# Swaps in a nanobody against a viral A-type inclusion protein

The surface this nanobody covers is largely helical, with an adjoining loop, and mixes methionines with charged and polar side chains. It belongs to a protein annotated as a viral A-type inclusion protein, from a Chitinophagaceae bacterium.

Target: MRRILIASAVLVLAACNNDSGSTVKSGQKTLADSLEMDVDKGHSQGMGKMGKLTRYQQYTRTLRDSINALPPASRAKLDATLKQLDTLQRQIDSADLEMNKWMEAYRYDSLKDNPELRATYLSGEKIKVEALVGLILSAISKGDSLLPIAKPAGK

Starting nanobody: QVQLQESGGGLVQAGGSLRLSCAASGSTISDYSVGWYRQAPGKQRELVAHSKSRGNAAYADSVKGRFTISRDNAKNTVYLQMNSLKPEDTAVYYCNANRIYGSGDYGRYWGQGTQVTVSS

Predicted structure:
């Protein structure tokens, strides 16, 4: 007769009856658990910004395409704006790529049988995901500043 | 170049289920990570589920435990199973694919979207 499971199945296990006496492991498990929460927070923050980041990605591309489609004299008047949009596009694309690469590589269940190595791994992943959230927010902030004023007239 | 077509949207009562499909052509979907995004009226587009090219999926907190992303490589298709639907899940749902590894260049490709409407 068993009890409780792990994630969703863990909820069932966590609601179990008492059994349990010396079931709690101490020491390094607590640090790794704290680091896991920090990584999960960064992961959720990054996922939460991906909608706006990718919308700005599409908007920036649309504006660049619109400017590039103008008659040469009109396009030349927007050369500085186009350079700013090119830089923004690269920044957004880089943040998008790095978020996807990190989500591809991150293994939330790595090293669960070795708390010391797990804490080392998660400490590295915390630094990565926090920097990545910073890159995403920076790209969004740049888009907030540039995109409202970059629209060419007439389209 | 991959082309994506969503299907499976529709009207459903709260508590019901739908399965969305994202059918790929022009490339093998297994070379891509795939995300499901949604956009409700008046709201920003949000990423709700992400399927790695290899390994586990990730979900937004608002859908964890209710939505499941899966792949069928034989049909070149990615699915979003949506259970216990709520009116706040009403949105246009988009899949997209991102080539991150392999011989191709970076590229993010979007489908046209499929409407999901959850009535109370």
């Amino acid at each position: 007769m068993r009890r409780i499971l792990i994630a969703s199945a863990v909820l069932v296990l966590a609601a179990c009856n008492n059994d349990s006496g010396s079931t709690v492991k101490s020491g390094q498990k607590t640090l790794a658990d704290s680091l896991e929460m920090d990584v999960d927070k960064g992961h959720s923050q990054g996922m939460g910004k991906m909608g706006k980041l990718t919308r700005y990605q599409q908007y920036t591309r649309t504006l660049r395409d619109s400017i590039n489609a103008l008659p040469p004299a009109s396009r030349a008047k927007l050369d500085a704006t186009l350079k700013q949009l090119d830089t923004l596009q690269r920044q957004i694309d880089s943040a998008d790529l790095e978020m996807n690469k990190w989500m591809e590589a991150y293994r939330y269940d790595s090293l669960k049988d070795n708390p010391e190595l797990r804490a080392t791994y998660l400490s590295g992943e915390k630094i990565k995901v926090e920097a990545l959230v910073g890159l995403i927010l920076s790209a969004i902030s740049k888009g907030d500043s540039l995109l409202p004023i970059a629209k060419p007239a007439g389209k | 170049q991959v082309q994506l077509q969503e299907s499976g949207g529709g009207l459903v009562q709260a508590g019901g289920s739908l399965r969305l499909s994202c059918a790929a052509s022009g490339s093998t979907i297994s070379d891509y990570s795939v995300g499901w995004y949604r956009q409700a009226p008046g709201k920003q587009r949000e990423l709700v589920a992400h399927s790695k090219s290899r390994g586990n999926a990730a979900y937004a907190d608002s859908v964890k435990g209710r939505f499941t992303i899966s792949r069928d490589n034989a049909k070149n298709t990615v699915y979003l199973q949506m259970n216990s639907l709520k009116p706040e899940d009403t949105a246009v749902y988009y899949c997209n694919a991102n080539r991150i590894y392999g011989s191709g260049d970076y590229g993010r490709y979007w489908g046209q979207g499929t409407q999901v409407t959850v009535s109370s």

Every structure and change in binding described here is computed, and none is confirmed by measurement. Numbering runs sequentially along each chain, with no antibody scheme. Each round makes swaps in the parent, the best design so far.

## Round 1: N56I and Y106F

Binder Asn56 in CDR2 becomes hydrophobic, and Tyr106 in CDR3 loses its hydroxyl. Neither has known contacts, because the starting design cannot be placed reliably on the target. Given these swaps, the model expects diminished binding. The variant is also unplaced, so contacts offer no explanation.

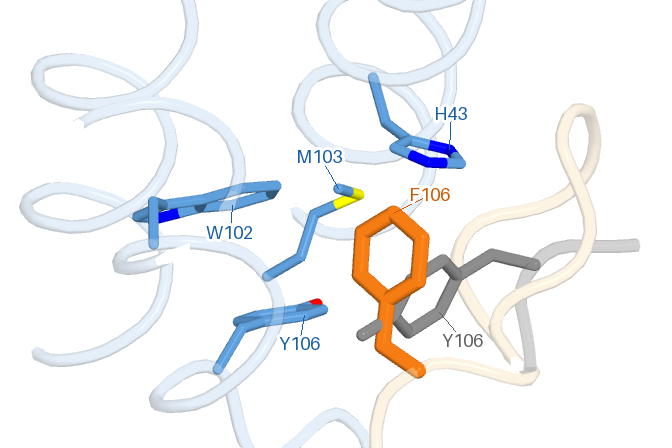
Y106F near target His43, Trp102, Met103 and Tyr106, with the old binder overlaid on the new pose (old side chain gray, new orange, target blue). Each close-up shows one of several predicted models, with close polar atoms joined by dashes; the text follows the consensus of the predictions, so the two can differ.

## Round 2: Y101F and Y106I

Two binder CDR3 tyrosines, with no established partners, give way to purely hydrophobic residues. The computed verdict is destabilizing for binding. Both hydroxyls are gone, but no dependable pose shows whether they matter.

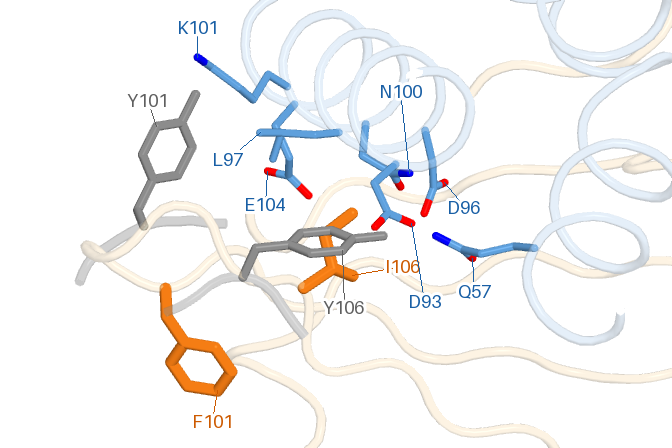
Y101F and Y106I with target Gln57, Asp96, Leu97 and Glu104.

## Round 3: I100L and G104D

In the binder's CDR3, Ile100 changes its branching and flexible Gly104 becomes an acid; their original contacts are unknown. Predicted recognition is poorer than in the parent. Placement stays uncertain, and neither swap can be singled out.

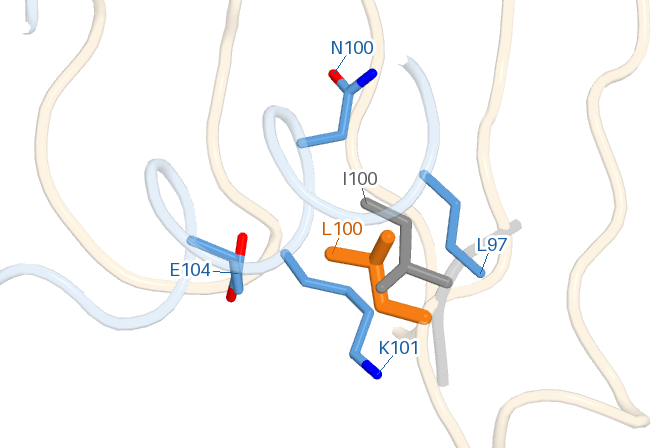
I100L with target Leu97, Asn100, Lys101 and Glu104.

## Round 4: I100V and Y106H

Binder Ile100 shrinks and Tyr106 takes a smaller, more polar ring, again with no contacts to compare. In this binder, the pair is predicted to reduce binding. No clear interface emerges to say why.

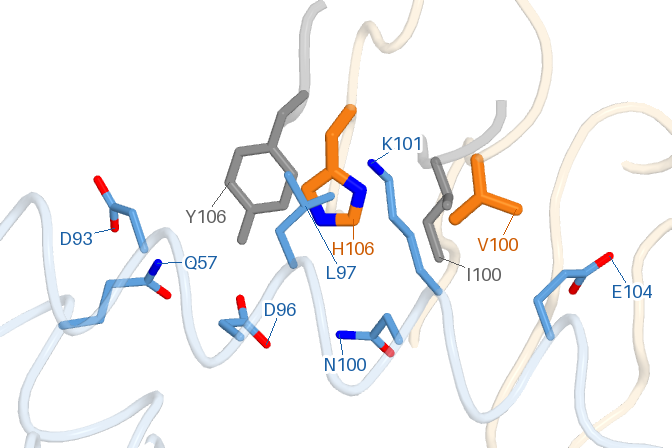
I100V and Y106H with target Gln57, Asp96, Asn100 and Glu104.

## Round 5: N56W and R108Y

Aromatic rings replace binder Asn56 and CDR3's Arg108, neither of which has an assigned partner. Computationally, the variant compares unfavorably with the parent. The added ring surface does not settle it on the target.

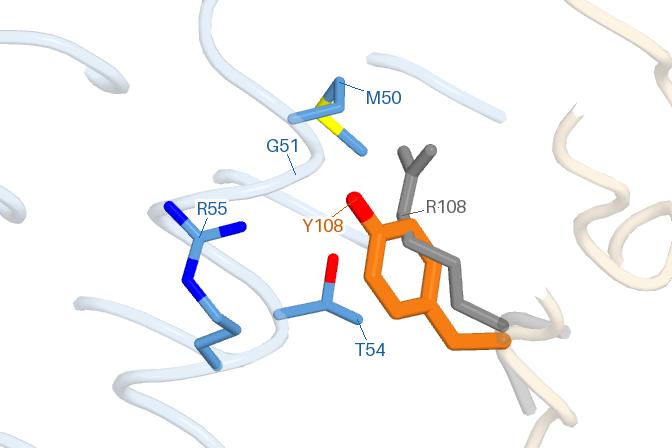
R108Y near target Met50, Gly51, Thr54 and Arg55, with the old binder overlaid.

## Round 6: H50R and N56D

Opposite charges enter the binder's CDR2 at His50 and Asn56, whose surroundings are unresolved. The model expects weaker binding. Neither charge finds a partner that can be trusted.

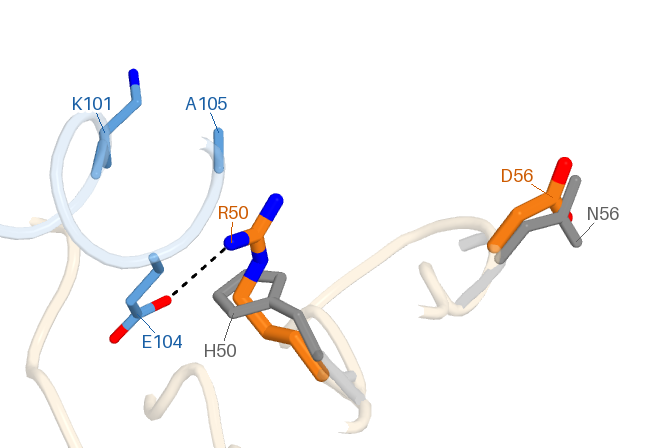
H50R and N56D near target Lys101, Glu104 and Ala105, with the old binder overlaid.

## Round 7: H50N and R54K

Binder His50 becomes an amide, while Arg54, also in CDR2, keeps its charge as lysine; neither has defined contacts. The predicted effect is destabilizing. With the orientation still in doubt, the cause is unknown.

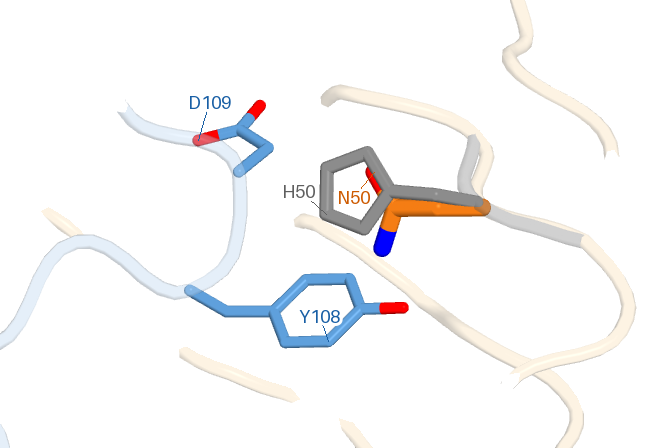
H50N near target Tyr108 and Asp109, with the old binder overlaid.

## Round 8: H50S and I100Q

Binder His50 shrinks to serine and Ile100 turns polar, both from undetermined positions against the target. Modelled recognition falls below the parent's. The variant yields no credible contacts to interpret.

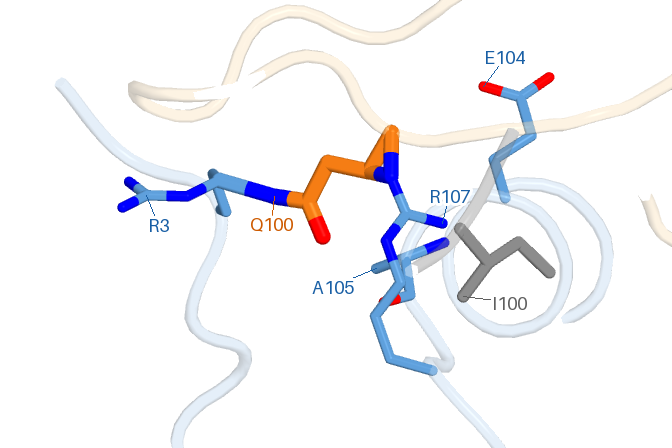
I100Q near target Arg3, Glu104, Ala105 and Arg107, with the old binder overlaid.

## Round 9: S53W and I100F

Bulky rings replace binder Ser53 in CDR2 and Ile100 in CDR3, which lack known partners. Together they are predicted to reduce binding. Crowding is conceivable, but the pose is too uncertain to show it.

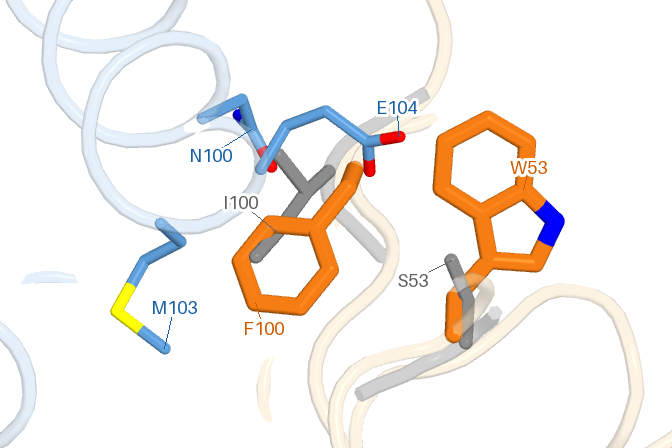
S53W and I100F near target Asn100, Met103 and Glu104, with the old binder overlaid.

## Round 10: N98R and I100N

The binder's CDR3 gains a positive charge at Asn98 and loses a hydrophobic side chain at Ile100; what either touches is unknown. In the calculation, this variant binds less well than the parent. Its contacts remain unresolved.

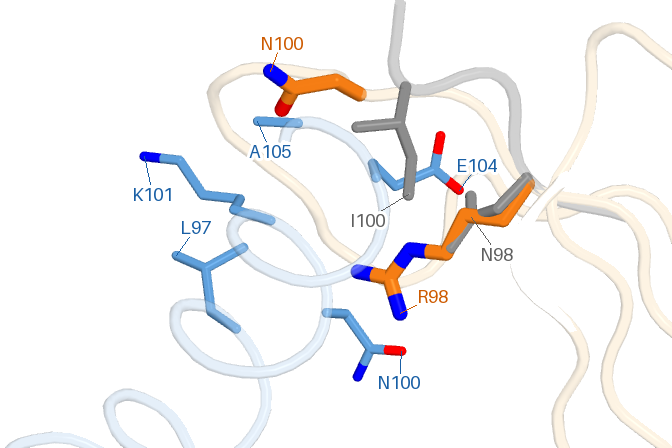
N98R and I100N near target Leu97, Asn100, Lys101 and Glu104, with the old binder overlaid.

## Round 11: Y59F and I100S

Binder Tyr59 in CDR2 loses its hydroxyl and Ile100 becomes small and polar, neither from a defined contact. Given this pair, expected binding is diminished. No reliable complex forms to explain it.

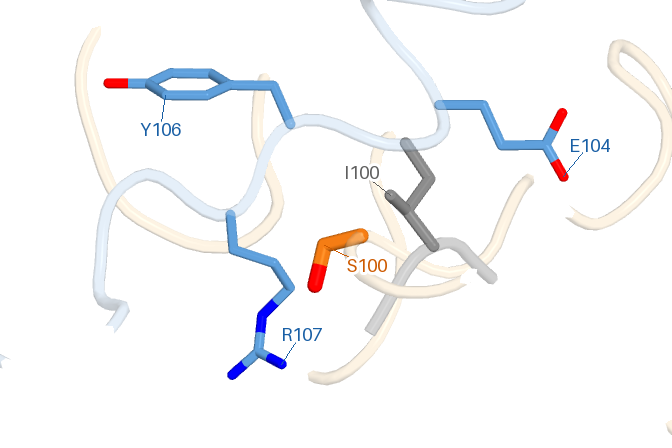
I100S near target Glu104, Tyr106 and Arg107, with the old binder overlaid.

## Round 12: K52R and Y59V

In the binder's CDR2, Lys52 becomes arginine and Tyr59 loses its ring; neither has a known partner. The computed verdict is unfavorable for binding. The variant has no convincing placement, and the starting design remains the parent.

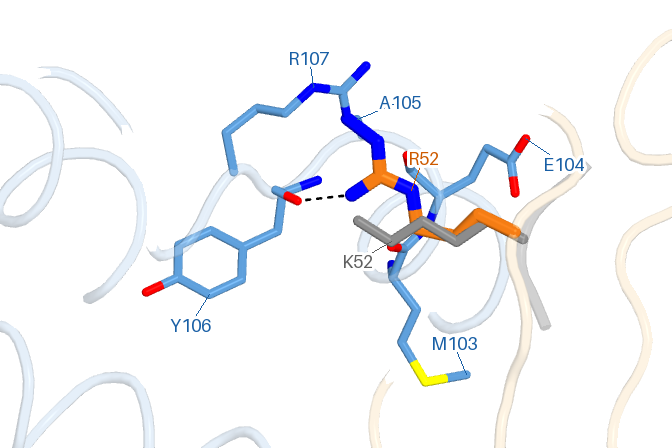
K52R with target Met103, Glu104, Tyr106 and Arg107.

## Round 13: N98L

Binder Asn98, with no established contacts, becomes leucine, similar in size but nonpolar. Predicted recognition is greatly improved, and this variant becomes the parent.

The nanobody now takes a well-defined pose, with Leu98 resting against target Asn100. Since the swap comes alone, it earns the credit. Leucine probably tolerates burial against the helix better than an amide that needs hydrogen-bond partners, and it may also steady CDR3. That reading fits the arginine of round 10, although a second swap clouds that comparison.

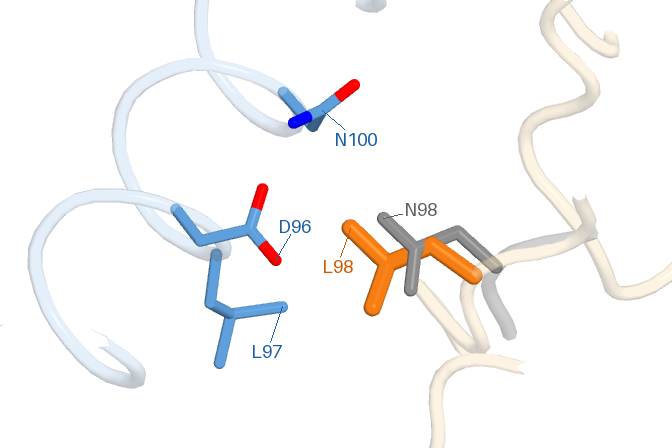
N98L with target Asp96, Leu97 and Asn100.

## Round 14: S53Y and Y106E

In the parent, binder Ser53 hydrogen-bonds to target Glu104 through both backbone and side chain. Binder Tyr106 hydrogen-bonds to target Gln57 and Asp96 and lies against Asp93 and Leu97. Replacing them with tyrosine and glutamate is predicted to reduce binding sharply, so the parent stays.

The defined pose is lost. Glutamate would plausibly be repelled by the two target aspartates, and tyrosine may be too large for the serine's close approach to Glu104. Either swap, or both, could be responsible.

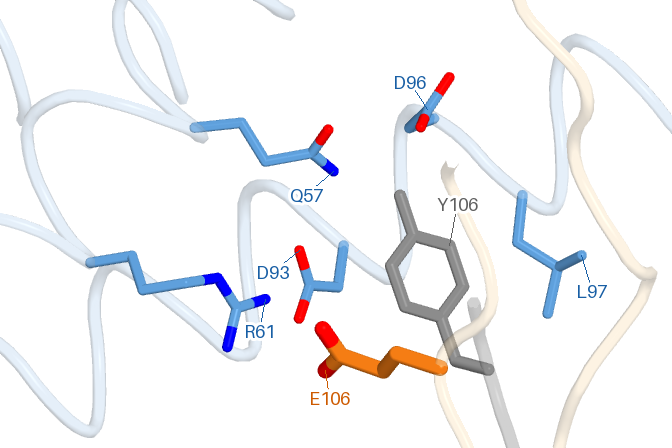
Y106E near target Gln57, Arg61, Asp93, Asp96 and Leu97, with the variant overlaid on the parent's pose.

## Round 15: N56R and A58F

Both CDR2 residues grow. In the parent, binder Asn56 only grazes target Tyr108, and Ala58 just brushes target His43 and Met47. Computationally, the variant compares favorably with the parent and replaces it.

Arg56 hydrogen-bonds to target Tyr108 and lies against it, while Phe58 meets target His43. Elsewhere, binder Arg45, Ile100 and Tyr106 gain packing with target Arg55, Leu97 and Asp96, respectively, and binder Arg54 loses a backbone hydrogen bond to Glu104. The larger side chains seem to fill space left open before, though their separate contributions are unknown.

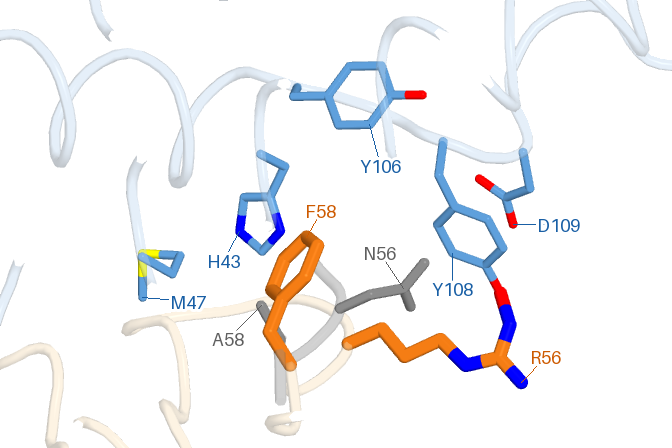
N56R and A58F with target His43, Met47, Tyr106 and Tyr108.

## Round 16: K52T and R56K

Binder Lys52 hydrogen-bonds to the backbone of target Met103 and Tyr106 and leans on Met103 and Glu104. Binder Arg56 bonds to and lies along target Tyr108. Given threonine at 52 and lysine at 56, the model expects improved binding, and both swaps carry forward.

Lys56 takes over the backbone hydrogen bonds and keeps the packing on Tyr108, though not the bond to it. Thr52 still touches Met103 and Glu104. The packing of binder Arg45 on Arg55 and of Ile100 on Leu97 disappears. Backbone carbonyls near a helix end suit a lysine's positive tip, and shortening residue 52 may let it arrive from a better angle. The gain belongs to the pair.

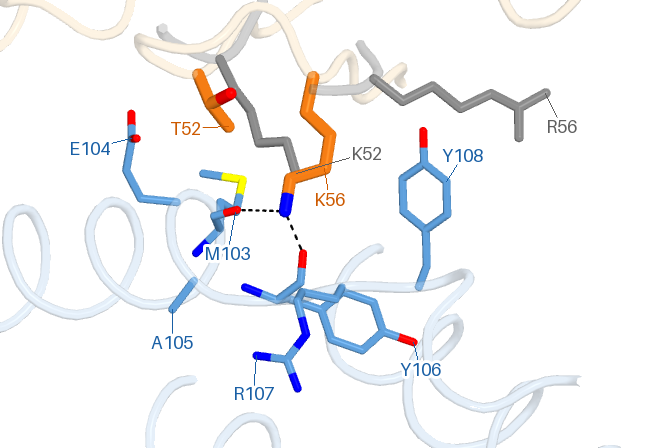
K52T and R56K with target Met103, Glu104, Tyr106 and Tyr108.

## Round 17: I100L and Y101N

Binder Ile100 sits against target Asn100, Lys101 and Glu104, while Tyr101 makes only glancing contact with Glu104. The computed verdict on leucine and asparagine here is about neutral, and the parent is kept.

Leu100 retains Asn100 and Glu104 but not Lys101, and Asn101 has no persistent partner. Similar hydrophobic bulk probably suffices at 100, and the ring at 101 appears to add little.

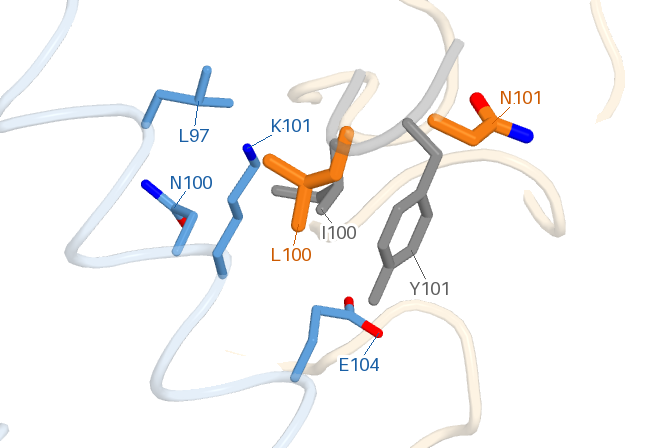
I100L and Y101N with target Leu97, Asn100, Lys101 and Glu104.

## The resulting design

The best design comes from round 16 and differs from the start by K52T, N56K, A58F and N98L. Its predicted binding is far better, and its interface is modelled with confidence.

Final nanobody: QVQLQESGGGLVQAGGSLRLSCAASGSTISDYSVGWYRQAPGKQRELVAHSTSRGKAFYADSVKGRFTISRDNAKNTVYLQMNSLKPEDTAVYYCNALRIYGSGDYGRYWGQGTQVTVSS

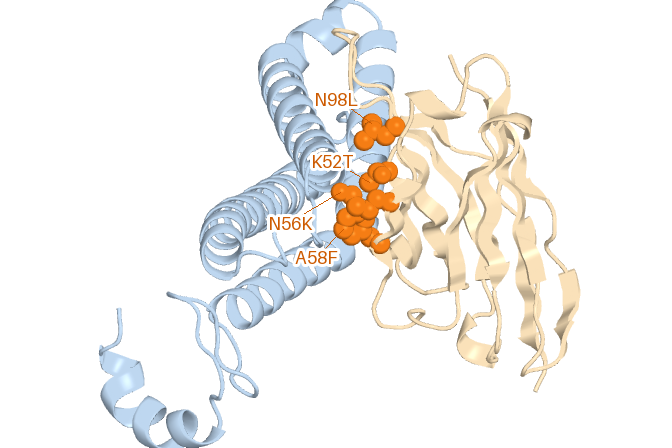
The final complex, target pale blue and binder pale orange, with side chains that differ from the start as orange spheres.

## What this target wants from a binder

The predictions favor a nonpolar side chain at binder position 98, against target Asn100; leucine there is the only gain isolated to a single swap. Beside it, position 100 appears to accept isoleucine or leucine.

In CDR2, they favor compact Thr52 paired with Lys56, which reaches the target backbone at Met103 and Tyr106, and an aromatic at 58 against target His43, Met103 and Tyr106. Small, polar Ser53 bonds to target Glu104, and His50 to target Asn100.

In CDR3, binder Tyr106 offers a ring and hydroxyl to target Gln57, Asp93, Asp96 and Leu97, and binder Arg108 forms a salt bridge with Asp96. The framework contributes too, though no round varies it: Tyr37, Leu47 and Trp110 cover the target helix from Met47 to Gln58, and Arg45 hydrogen-bonds to Thr54 and Gln58.

The clearest thing to avoid is an acid at binder 106 combined with a bulky ring at 53. The paired swaps that fare worse before a pose is established say little about any one position.